A binder for this site on a DUF692 domain-containing protein from Cystobacterineae had to complement a chemically mixed surface. Loops presented aromatic and aliphatic side chains beside exposed backbone groups, while an adjoining helix was rich in glutamate. The problem was to cover the nonpolar patches while still giving the polar groups partners.

Target sequence: MWGLRRWGLTALGLRGVGIGWRRELAHFIDRWQGLGFVEVLAEHLSPTGPLPEPLVRLRERGVPVVLHAVSLGLGSAEPPEPRRLDGLARLSERLGAVCVSEHLAFVRAGGLESGHLLPVQRSEEALEVLTENIRLAEAALPVPLALENVASLFEWPDAAFHEADLLRGVLAHTQASLLLDVANLHAQVLNHGTDADAVLAAVPRERLAYVHVAGGIQRGGLYHDTHAHPLPEGPLALLERLAARLGPVPVMLERDDRFPPEAELAAELTWMEQALERGIARHAEAKHARAHPHTEPSTTPGGARNPAPPATRDGAHPHAEPTTKLGGARSTEPHATRDGAHPHTEPTTKLSGATLGREFIPEDRERHS

The starting design was a helical minibinder of 76 residues: MEREREKRYAKELESAEEVIRELLRNPTPETFRIAMVIAAVFAERFRRVYRGRGARRALRRFLRRYRRLRRRRRRF

Modelled complex:
């Protein structure tokens, strides 16, 4: 059990366990006792139109709100568009948002939208452009900015530095905090062989804003971070490892589609709490061992003491299926999108290793057509 | 110092070419769009960070290869 601020502060003061707000989940969320915070997608809201009433009620209860965006394109070569920044700034003020979060990704170039969160090139020059764009967004937004690691459709050959060093570079050159997505990290491990420990070690507690946990599925030789499937063991194990390094961290469940019965959501939230508790216990044990170096830790090597979470859809926990980097099979999902739209789909190709996990529909173009 | 940045840029273009080749092994409208965005991001970043003649020459060679992609794509 972890209480108020028993460990040093995380970046933005979020606490406990939260969830991605969706209208389909509004009733469950309204009744959830002990809710730590909610996240809402900026692209689902109008900067000037009415806010959903259940979301307003949560805010009136004092539930912290995080505004999560997918279309700003901070990893693109061009500066972020002022109109997009203005919209985010307005929404953040209207929601009383704790922060705005966005991705370490590029989404457009040459007058074209990619329809995906593409991985930033890992070079000094790409990092310079990325951190300049982040600083421009920081200056335009009235609240702090948190930046999320992505699951990559492909791996850049011959990257000059590791993904962990991209995170360190962002932290060293900006005021931004991190949003660590352990489902995206799990996908990177399975699909590209990413060193997860290197990434976790790059996350200082005081720069971590919060954590995403989500489900996915192994399909077609790749793990797809769909945000539409039950939580597998892999992301929960990474959450435990993160908490073992840092102690208590704020964490939320993302479920963007295929919404399960309330009992299943409650079970997944319980699994997240249990993973946190195991990590916190390991953290406390390691801290005690460092303070008493002549005392051997009384640990049995840590096998899972709880049963692995069941795969509720016969989904595998595919941490044992490495993905060879020879190229990918392709799928026609996600669908072609209009300006700034990022389809909410379940990609089935190596080129779509992450779902964009977003119900982003351009308010004016797709709904009108 | 400038030569080292130009060497890094040329290597990044080689990496981009490899990724684009993989995306277009079995092309779809989606993989064409992604490939064209990748090619364009290097041109846009060049304008932001580079001024050297070697980097400009490498970029021109890269873009000549991918101009045919735009013609192929126009009918999708």
């Amino acid at each position: 059990m972890w209480g108020l601020r028993r460990w040093g502060l995380t970046a933005l003061g979020l606490r406990g366990v939260g969830i991605g707000w969706r209208r389909e989940l509004a009733h469950f969320i309204d009744r959830w006792q002990g809710l730590g915070f909610v996240e809402v997608l900026a692209e689902h809201l109008s900067p000037t139109g009415p806010l959903p009433e259940p979301l307003v009620r949560l805010r009136e209860r004092g539930v912290p709100v995080v505004l999560h965006a997918v279309s700003l394109g901070l990893g693109s070569a061009e500066p972020p568009e002022p109109r997009r920044l203005d919209g985010l700034a307005r929404l953040s003020e209207r929601l009383g948002a704790v922060c705005v979060s966005e991705h370490l990704a590029f989404v457009r170039a040459g007058g074209l939208e990619s329809g995906h969160l593409l991985p930033v090139q890992r070079s000094e020059e790409a990092l310079e452009v990325l951190t300049e764009n982040i600083r421009l967004a920081e200056a335009a937004l009235p609240v702090p900015l948190a930046l999320e690691n992505v699951a990559s459709l492909f791996e850049w050959p011959d990257a000059a530095f590791h993904e962990a060093d991209l995170l360190r570079g962002v932290l060293a050159h900006t005021q931004a905090s991190l949003l660590l997505d352990v489902a995206n990290l799990h996908a990177q491990v399975l699909n590209h062989g990413t060193d997860a420990d290197a990434v976790l070690a790059a996350v200082p507690r005081e720069r971590l804003a919060y954590v995403h946990v989500a489900g996915g599925i192994q399909r077609g030789g790749l793990y797809h971070d769909t945000h539409a499937h039950p939580l597998p063991e892999g992301p929960l194990a990474l959450l435990e490892r993160l908490a073992a390094r840092l102690g208590p961290v704020p964490v939320m469940l993302e479920r963007d589609d295929r919404f399960p019965p309330e009992a299943e959501l409650a079970a997944e939230l319980t699994w997240m709490e249990q993973a946190l508790e195991r990590g916190i216990a390991r953290h406390a044990e390691a801290k005690h061992a460092r303070a008493h170096p002549h005392t051997e830790p009384s640990t049995t090597p840590g096998g899972a003491r709880n049963p692995a979470p069941p795969a509720t859809r016969d989904g595998a926990h595919p941490h044992a299926e490495p993905t060879t980097k020879l190229g990918g099979a392709r799928s026609t999902e996600p669908h072609a999108t209009r300006d700034g739209a990022h389809p909410h789909t379940e990609p089935t190709t190596k080129l779509s290793g992450a779902t964009l996990g977003r119900e982003f529909i351009p308010e004016d173009r797709e709904r009108h057509s | 110092m400038e030569r080292e940045r130009e060497k890094r840029y040329a290597k990044e273009l080689e990496s981009a070419e490899e990724v684009i080749r993989e995306l277009l092994r079995n092309p779809t409208p989606e993989t064409f769009r992604i490939a064209m965005v990748i090619a364009a991001v290097f041109a846009e970043r060049f304008r932001r960070v580079y001024r050297g003649r070697g980097a400009r020459r490498a970029l021109r060679r890269f873009l000549r290869r991918y101009r045919r992609l735009r013609r192929r794509r126009r009918r999708f």

All structures and binding outcomes described here came from computation, and none was measured. At each step, substitutions were made in the parent, the best design up to that point, and judged against it.

## Step 1: Positions 40, 41 and 44

With A40L, V41Q and E44A in the binder's second helix, predicted affinity increased. Leu40 kept alanine's contact with target Ala109 and also reached Leu112. Val41 had rested against target Phe106 and Ala109; Gln41 retained Phe106 and hydrogen-bonded to Gln121 and the backbone of Gly75 and Ala77. Ala44 gave up a hydrogen bond to target Gly110 but removed a negative charge beside Glu78. Any of these could have helped, and all three were carried forward.

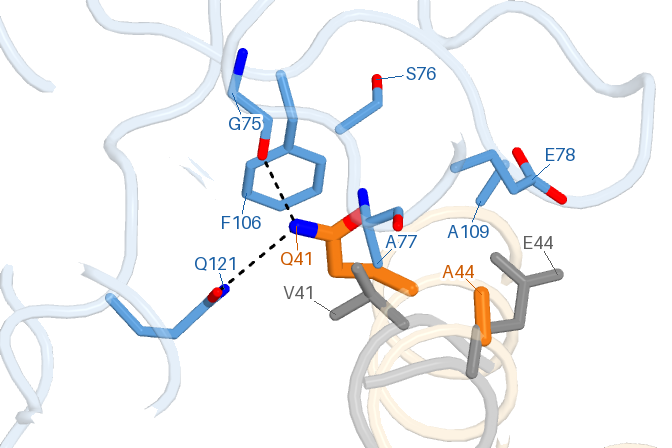
V41Q and E44A near target Gly75, Ala77, Glu78 and Gln121, with old side chains gray, new ones orange and target residues blue. These views use one predicted model apiece and draw its polar contacts as dashes; the text goes by what most predictions agree on, which may be fewer bonds.

## Step 2: Position 48

R48N lowered predicted affinity. Arg48, in the second helix, had lain against target Pro79 and Val129, hydrogen-bonded to Asn133 and the Ala77 backbone, and formed a salt bridge with Glu132. Asparagine made no lasting contact, probably being too short to span the gap.

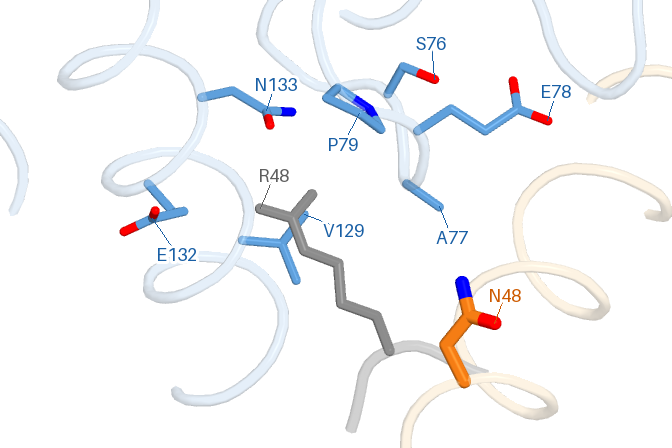
R48N with target Ala77, Pro79, Val129, Glu132 and Asn133.

## Step 3: Positions 19, 33 and 73

Predicted affinity fell sharply with V19H, R33Y and R73I. In the parent, first-helix Val19 met target Phe154, Trp156 and Pro157, second-helix Arg33 ran along Leu112 to Ser114, and third-helix Arg73 only grazed Leu112. The variant could not be placed reliably, so its contacts were unknown. Polar histidine may have suited the nonpolar patch poorly.

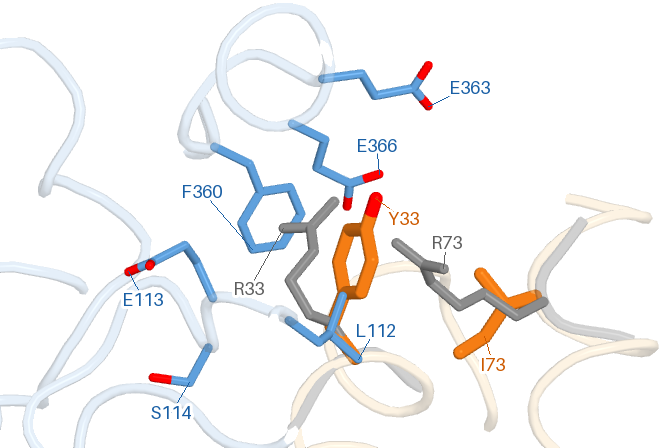
R33Y and R73I near target Leu112, Glu113 and Ser114, with the variant laid onto the parent's pose.

## Step 4: Positions 40, 48 and 73

The variant carrying L40F, R48Q and R73M was predicted to bind more weakly. Phe40 added a contact with target Gly110, and Met73 lay clear of the target. Of arginine's partners, Gln48 kept only the target's Ala77 backbone. As in step 2, a shorter, neutral residue at 48 was a plausible cause.

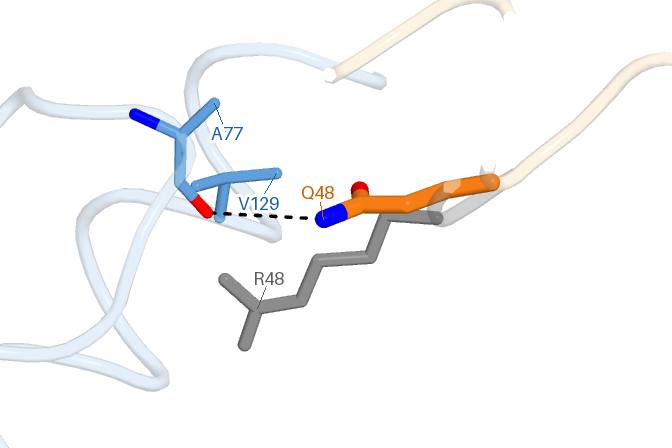
R48Q with target Ala77 and Val129, with the parent laid onto the new pose.

## Step 5: Positions 30, 41 and 48

E30V, Q41M and R48V brought a large decrease in predicted affinity. No dependable binding geometry emerged. All three replaced hydrogen-bonding side chains in the second helix with nonpolar ones, including Glu30, which had bonded to target His116. Their combined loss may explain the result.

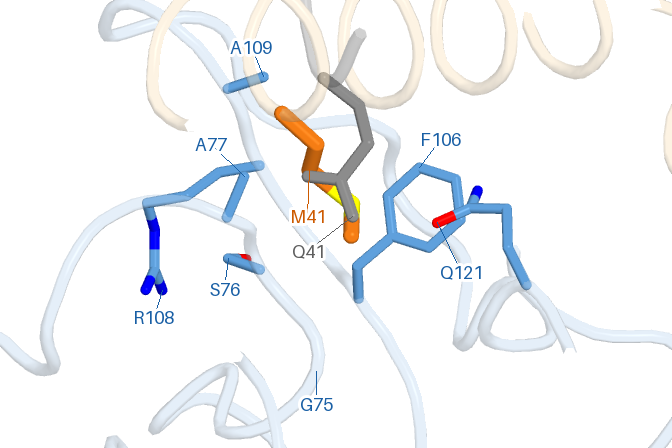
Q41M near target Gly75, Ala77, Phe106 and Gln121, with the variant laid onto the parent's pose.

## Step 6: Position 18

Predicted affinity rose with E18K. Like glutamate, this first-helix lysine lay against target Pro157, but it also formed a salt bridge with Asp158. No other contact changed, which pointed to charge complementarity as the reason. The variant became the parent.

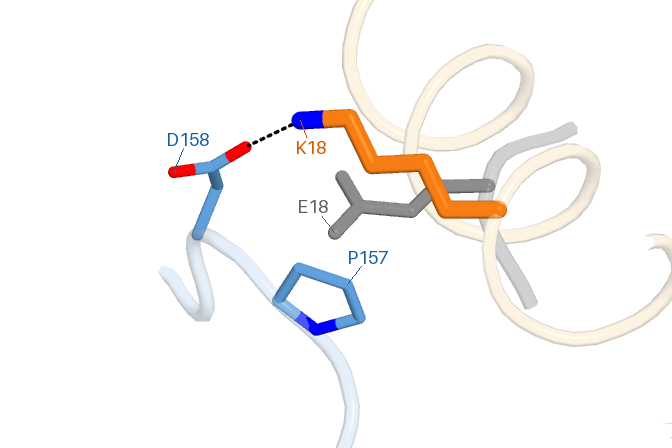
E18K with target Pro157 and Asp158.

## Step 7: Positions 12, 40 and 49

Together, E12L, L40K and V49A decreased predicted affinity. First-helix Leu12 lost glutamate's hydrogen bond to target Ser123, and Ala49 no longer reached Glu125. Lys40 still touched target Ala109 and Leu112, but brought charge to a nonpolar spot. The binder also moved, and its Arg5 lost salt bridges to target Glu125 and Glu128.

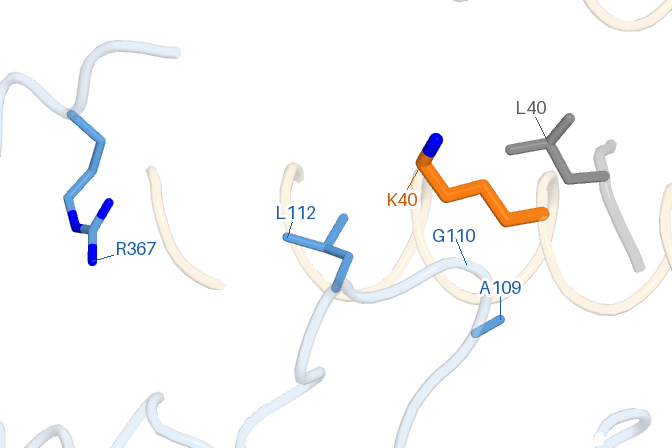
L40K with target Ala109, Gly110, Leu112 and Arg367.

## Step 8: Positions 18, 38 and 70

Weaker binding was predicted for K18F, I38V and R70Y. Phe18 kept target Pro157 but could not pair with Asp158. In the second helix, the smaller Val38 retained target Phe106 and Phe154 but lost Trp156. Position 70 remained outside the interface. Either loss could have mattered, as could an accompanying shift of the binder.

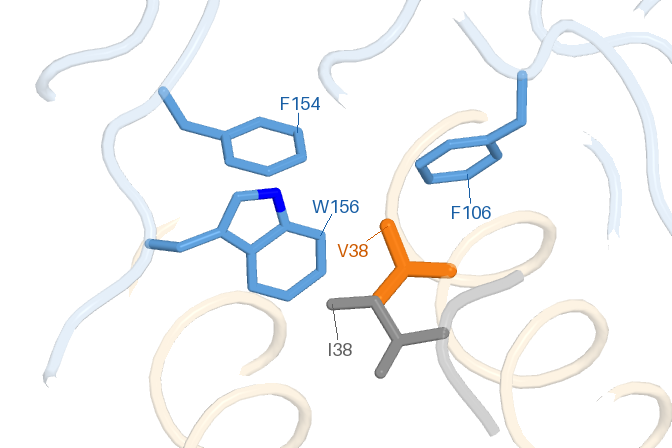
I38V with target Phe106, Phe154 and Trp156.

## Step 9: Position 12

On its own, E12M reduced predicted affinity. Methionine removed a negative charge near target Glu125 and touched Gln121, but forfeited the Ser123 hydrogen bond. Meanwhile, binder Arg45 replaced Gln41 as the hydrogen-bond partner of target Gln121 and lost contact with Val129. In this parent, the losses apparently outweighed the gains.

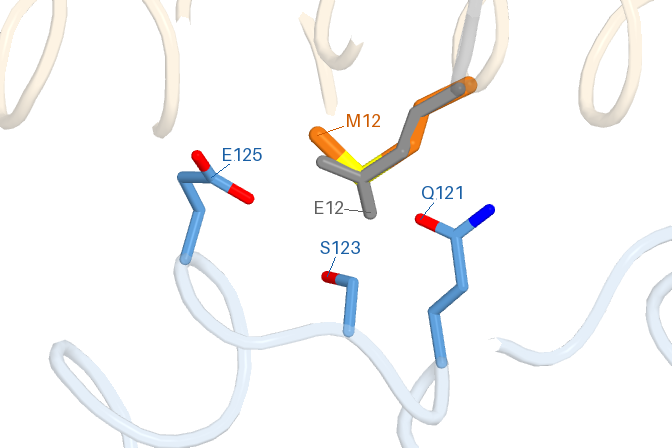
E12M with target Gln121, Ser123 and Glu125.

## Step 10: Positions 11, 18 and 49

Predicted affinity fell with K11R, K18E and V49I. Binder Lys11 had touched target Asp158, whereas Arg11 did not, and Glu18 undid the salt bridge from step 6. Ile49 added a contact with target Val129. That earlier result made the charge reversal at 18 a likely contributor.

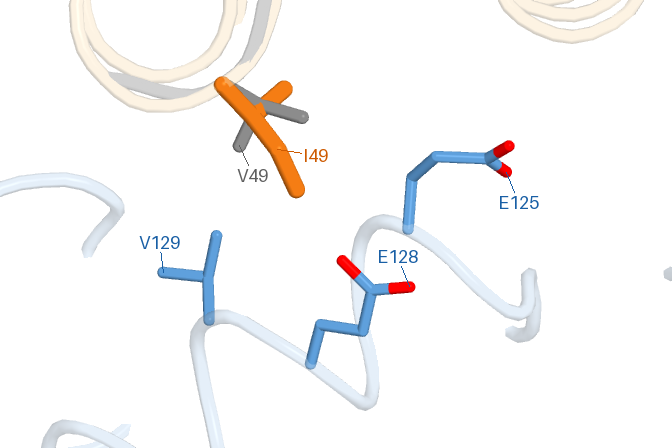
V49I with target Glu125, Glu128 and Val129.

## Step 11: Positions 12, 42 and 45

The combination of E12M, F42Q and R45Y was predicted to bind more tightly. In the second helix, Tyr45 kept arginine's contacts with target Ala126 and Val129 and added Ala77. Phe42 had leaned on target Gln121 and Trp156; Gln42 instead hydrogen-bonded to Gln121, as Gln41 ceased to do. With the binder repositioned, Met12 touched target Ser123 and made a backbone hydrogen bond to Gln121. Since E12M alone had been unfavorable, the gain presumably depended on one or both of its companions. All three were kept.

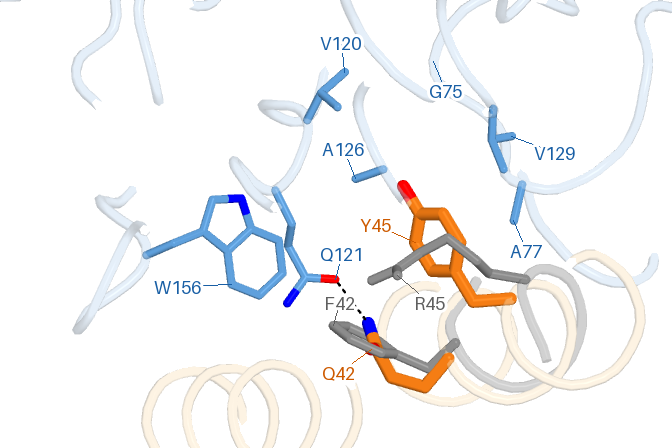
R45Y and F42Q with target Ala77, Gln121, Ala126, Val129 and Trp156.

## Step 12: Positions 22, 41 and 48

E22L, Q41Y and R48K led to a decrease in predicted affinity. Position 22 stayed off the target. Tyr41 reached target Trp156 and the Gln121 backbone but abandoned the bonds to Gly75 and Ala77. Lys48 paired with target Glu132 yet lost all of arginine's contacts, and the binder shifted. Positive charge alone seemed insufficient at 48, although Tyr41 could also have been responsible.

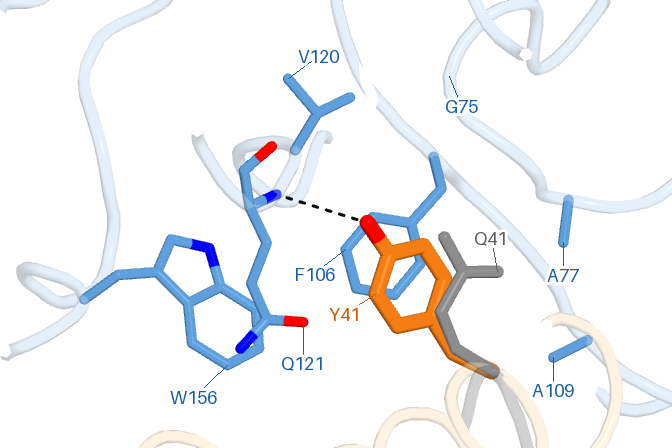
Q41Y with target Gly75, Ala77, Phe106, Gln121 and Trp156, with the parent laid onto the new pose.

## Step 13: Position 2

E2Q left predicted affinity essentially unchanged. Neither side chain, near the start of the first helix, engaged the target, and the parent was retained.

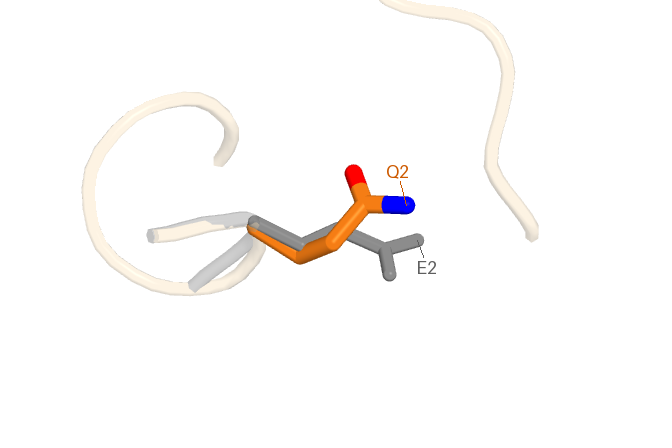
E2Q, with no target residue close enough to be drawn.

## Step 14: Positions 28, 42 and 50

The variant with T28I, Q42D and Y50N was predicted to bind far more weakly. Loop position 28 made no contact before or after. The shorter Asp42 lost the hydrogen bond to target Gln121, while Asn50, also in a loop, lost tyrosine's packing and hydrogen bond with Glu125. The binder moved, and its Arg5 also left Glu125. Shortening both polar side chains probably contributed.

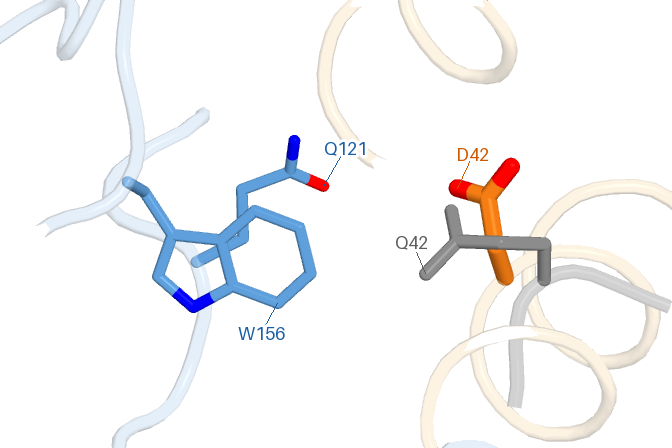
Q42D with target Gln121 and Trp156.

## Step 15: Position 75

Predicted affinity held about steady with R75F. The modelled binder shifted, but this third-helix position touched the target in neither form. The substitution was not kept.

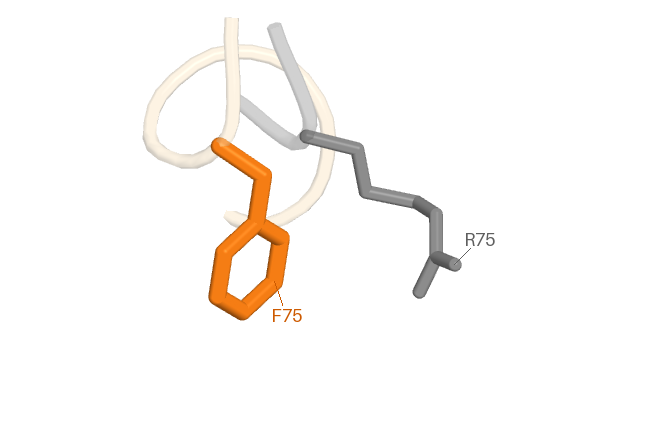
R75F, with no target residue near enough to be shown.

## Step 16: Positions 10, 24 and 36

A10I, L24M and M36L made no appreciable difference to predicted affinity. First-helix positions 10 and 24 lay outside the interface, and second-helix Leu36 reproduced methionine's contact with target Leu112. The parent stood.

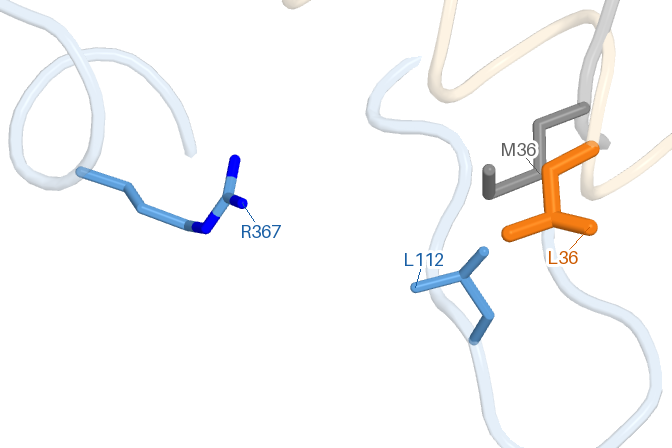
M36L with target Leu112 and Arg367.

## The resulting design

The best design came from step 11 and carried E12M, E18K, A40L, V41Q, F42Q, E44A and R45Y. Its interface was modelled with confidence, and its predicted affinity was far above that of the starting design.

Final sequence: MEREREKRYAKMLESAEKVIRELLRNPTPETFRIAMVIALQQAAYFRRVYRGRGARRALRRFLRRYRRLRRRRRRF

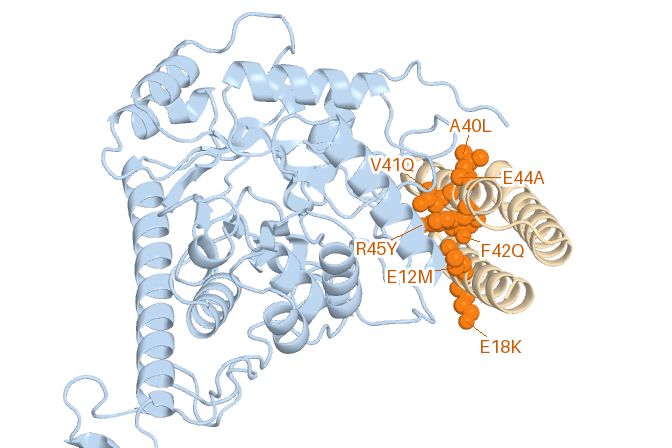
The final complex, with the target pale blue, the binder pale orange and side chains that differ from the start as orange spheres.

## What the predictions favored

The predictions favored positive binder side chains facing the target's acids: Lys18 at Asp158, supported by a single substitution, and the unchanged Arg5 and Arg8 at the glutamate-rich helix. Arg48 combined reach with hydrogen bonding, and every variant that replaced it was predicted to bind more weakly.

Evidence elsewhere came mostly from combined substitutions. It favored nonpolar Val19 and Ile38 against target Phe154 and Trp156, Leu40 against Ala109 and Leu112, and a small, neutral residue at 44 beside Glu78. Binder Gln41 supplied hydrogen bonds to the target's Gly75 and Ala77 backbone, and Gln42 to Gln121. Binder Tyr45 covered target Ala126 and Val129, while Val49 and Tyr50 met Glu125. Met12 was favored only alongside Gln42 and Tyr45.

The changes to avoid, by these predictions, were negative charge at 18, shorter side chains at 42, 48 or 50, and the removal of hydrogen-bonding groups that the target's loops had been using. Substitutions confined to positions outside the interface offered no predicted gain.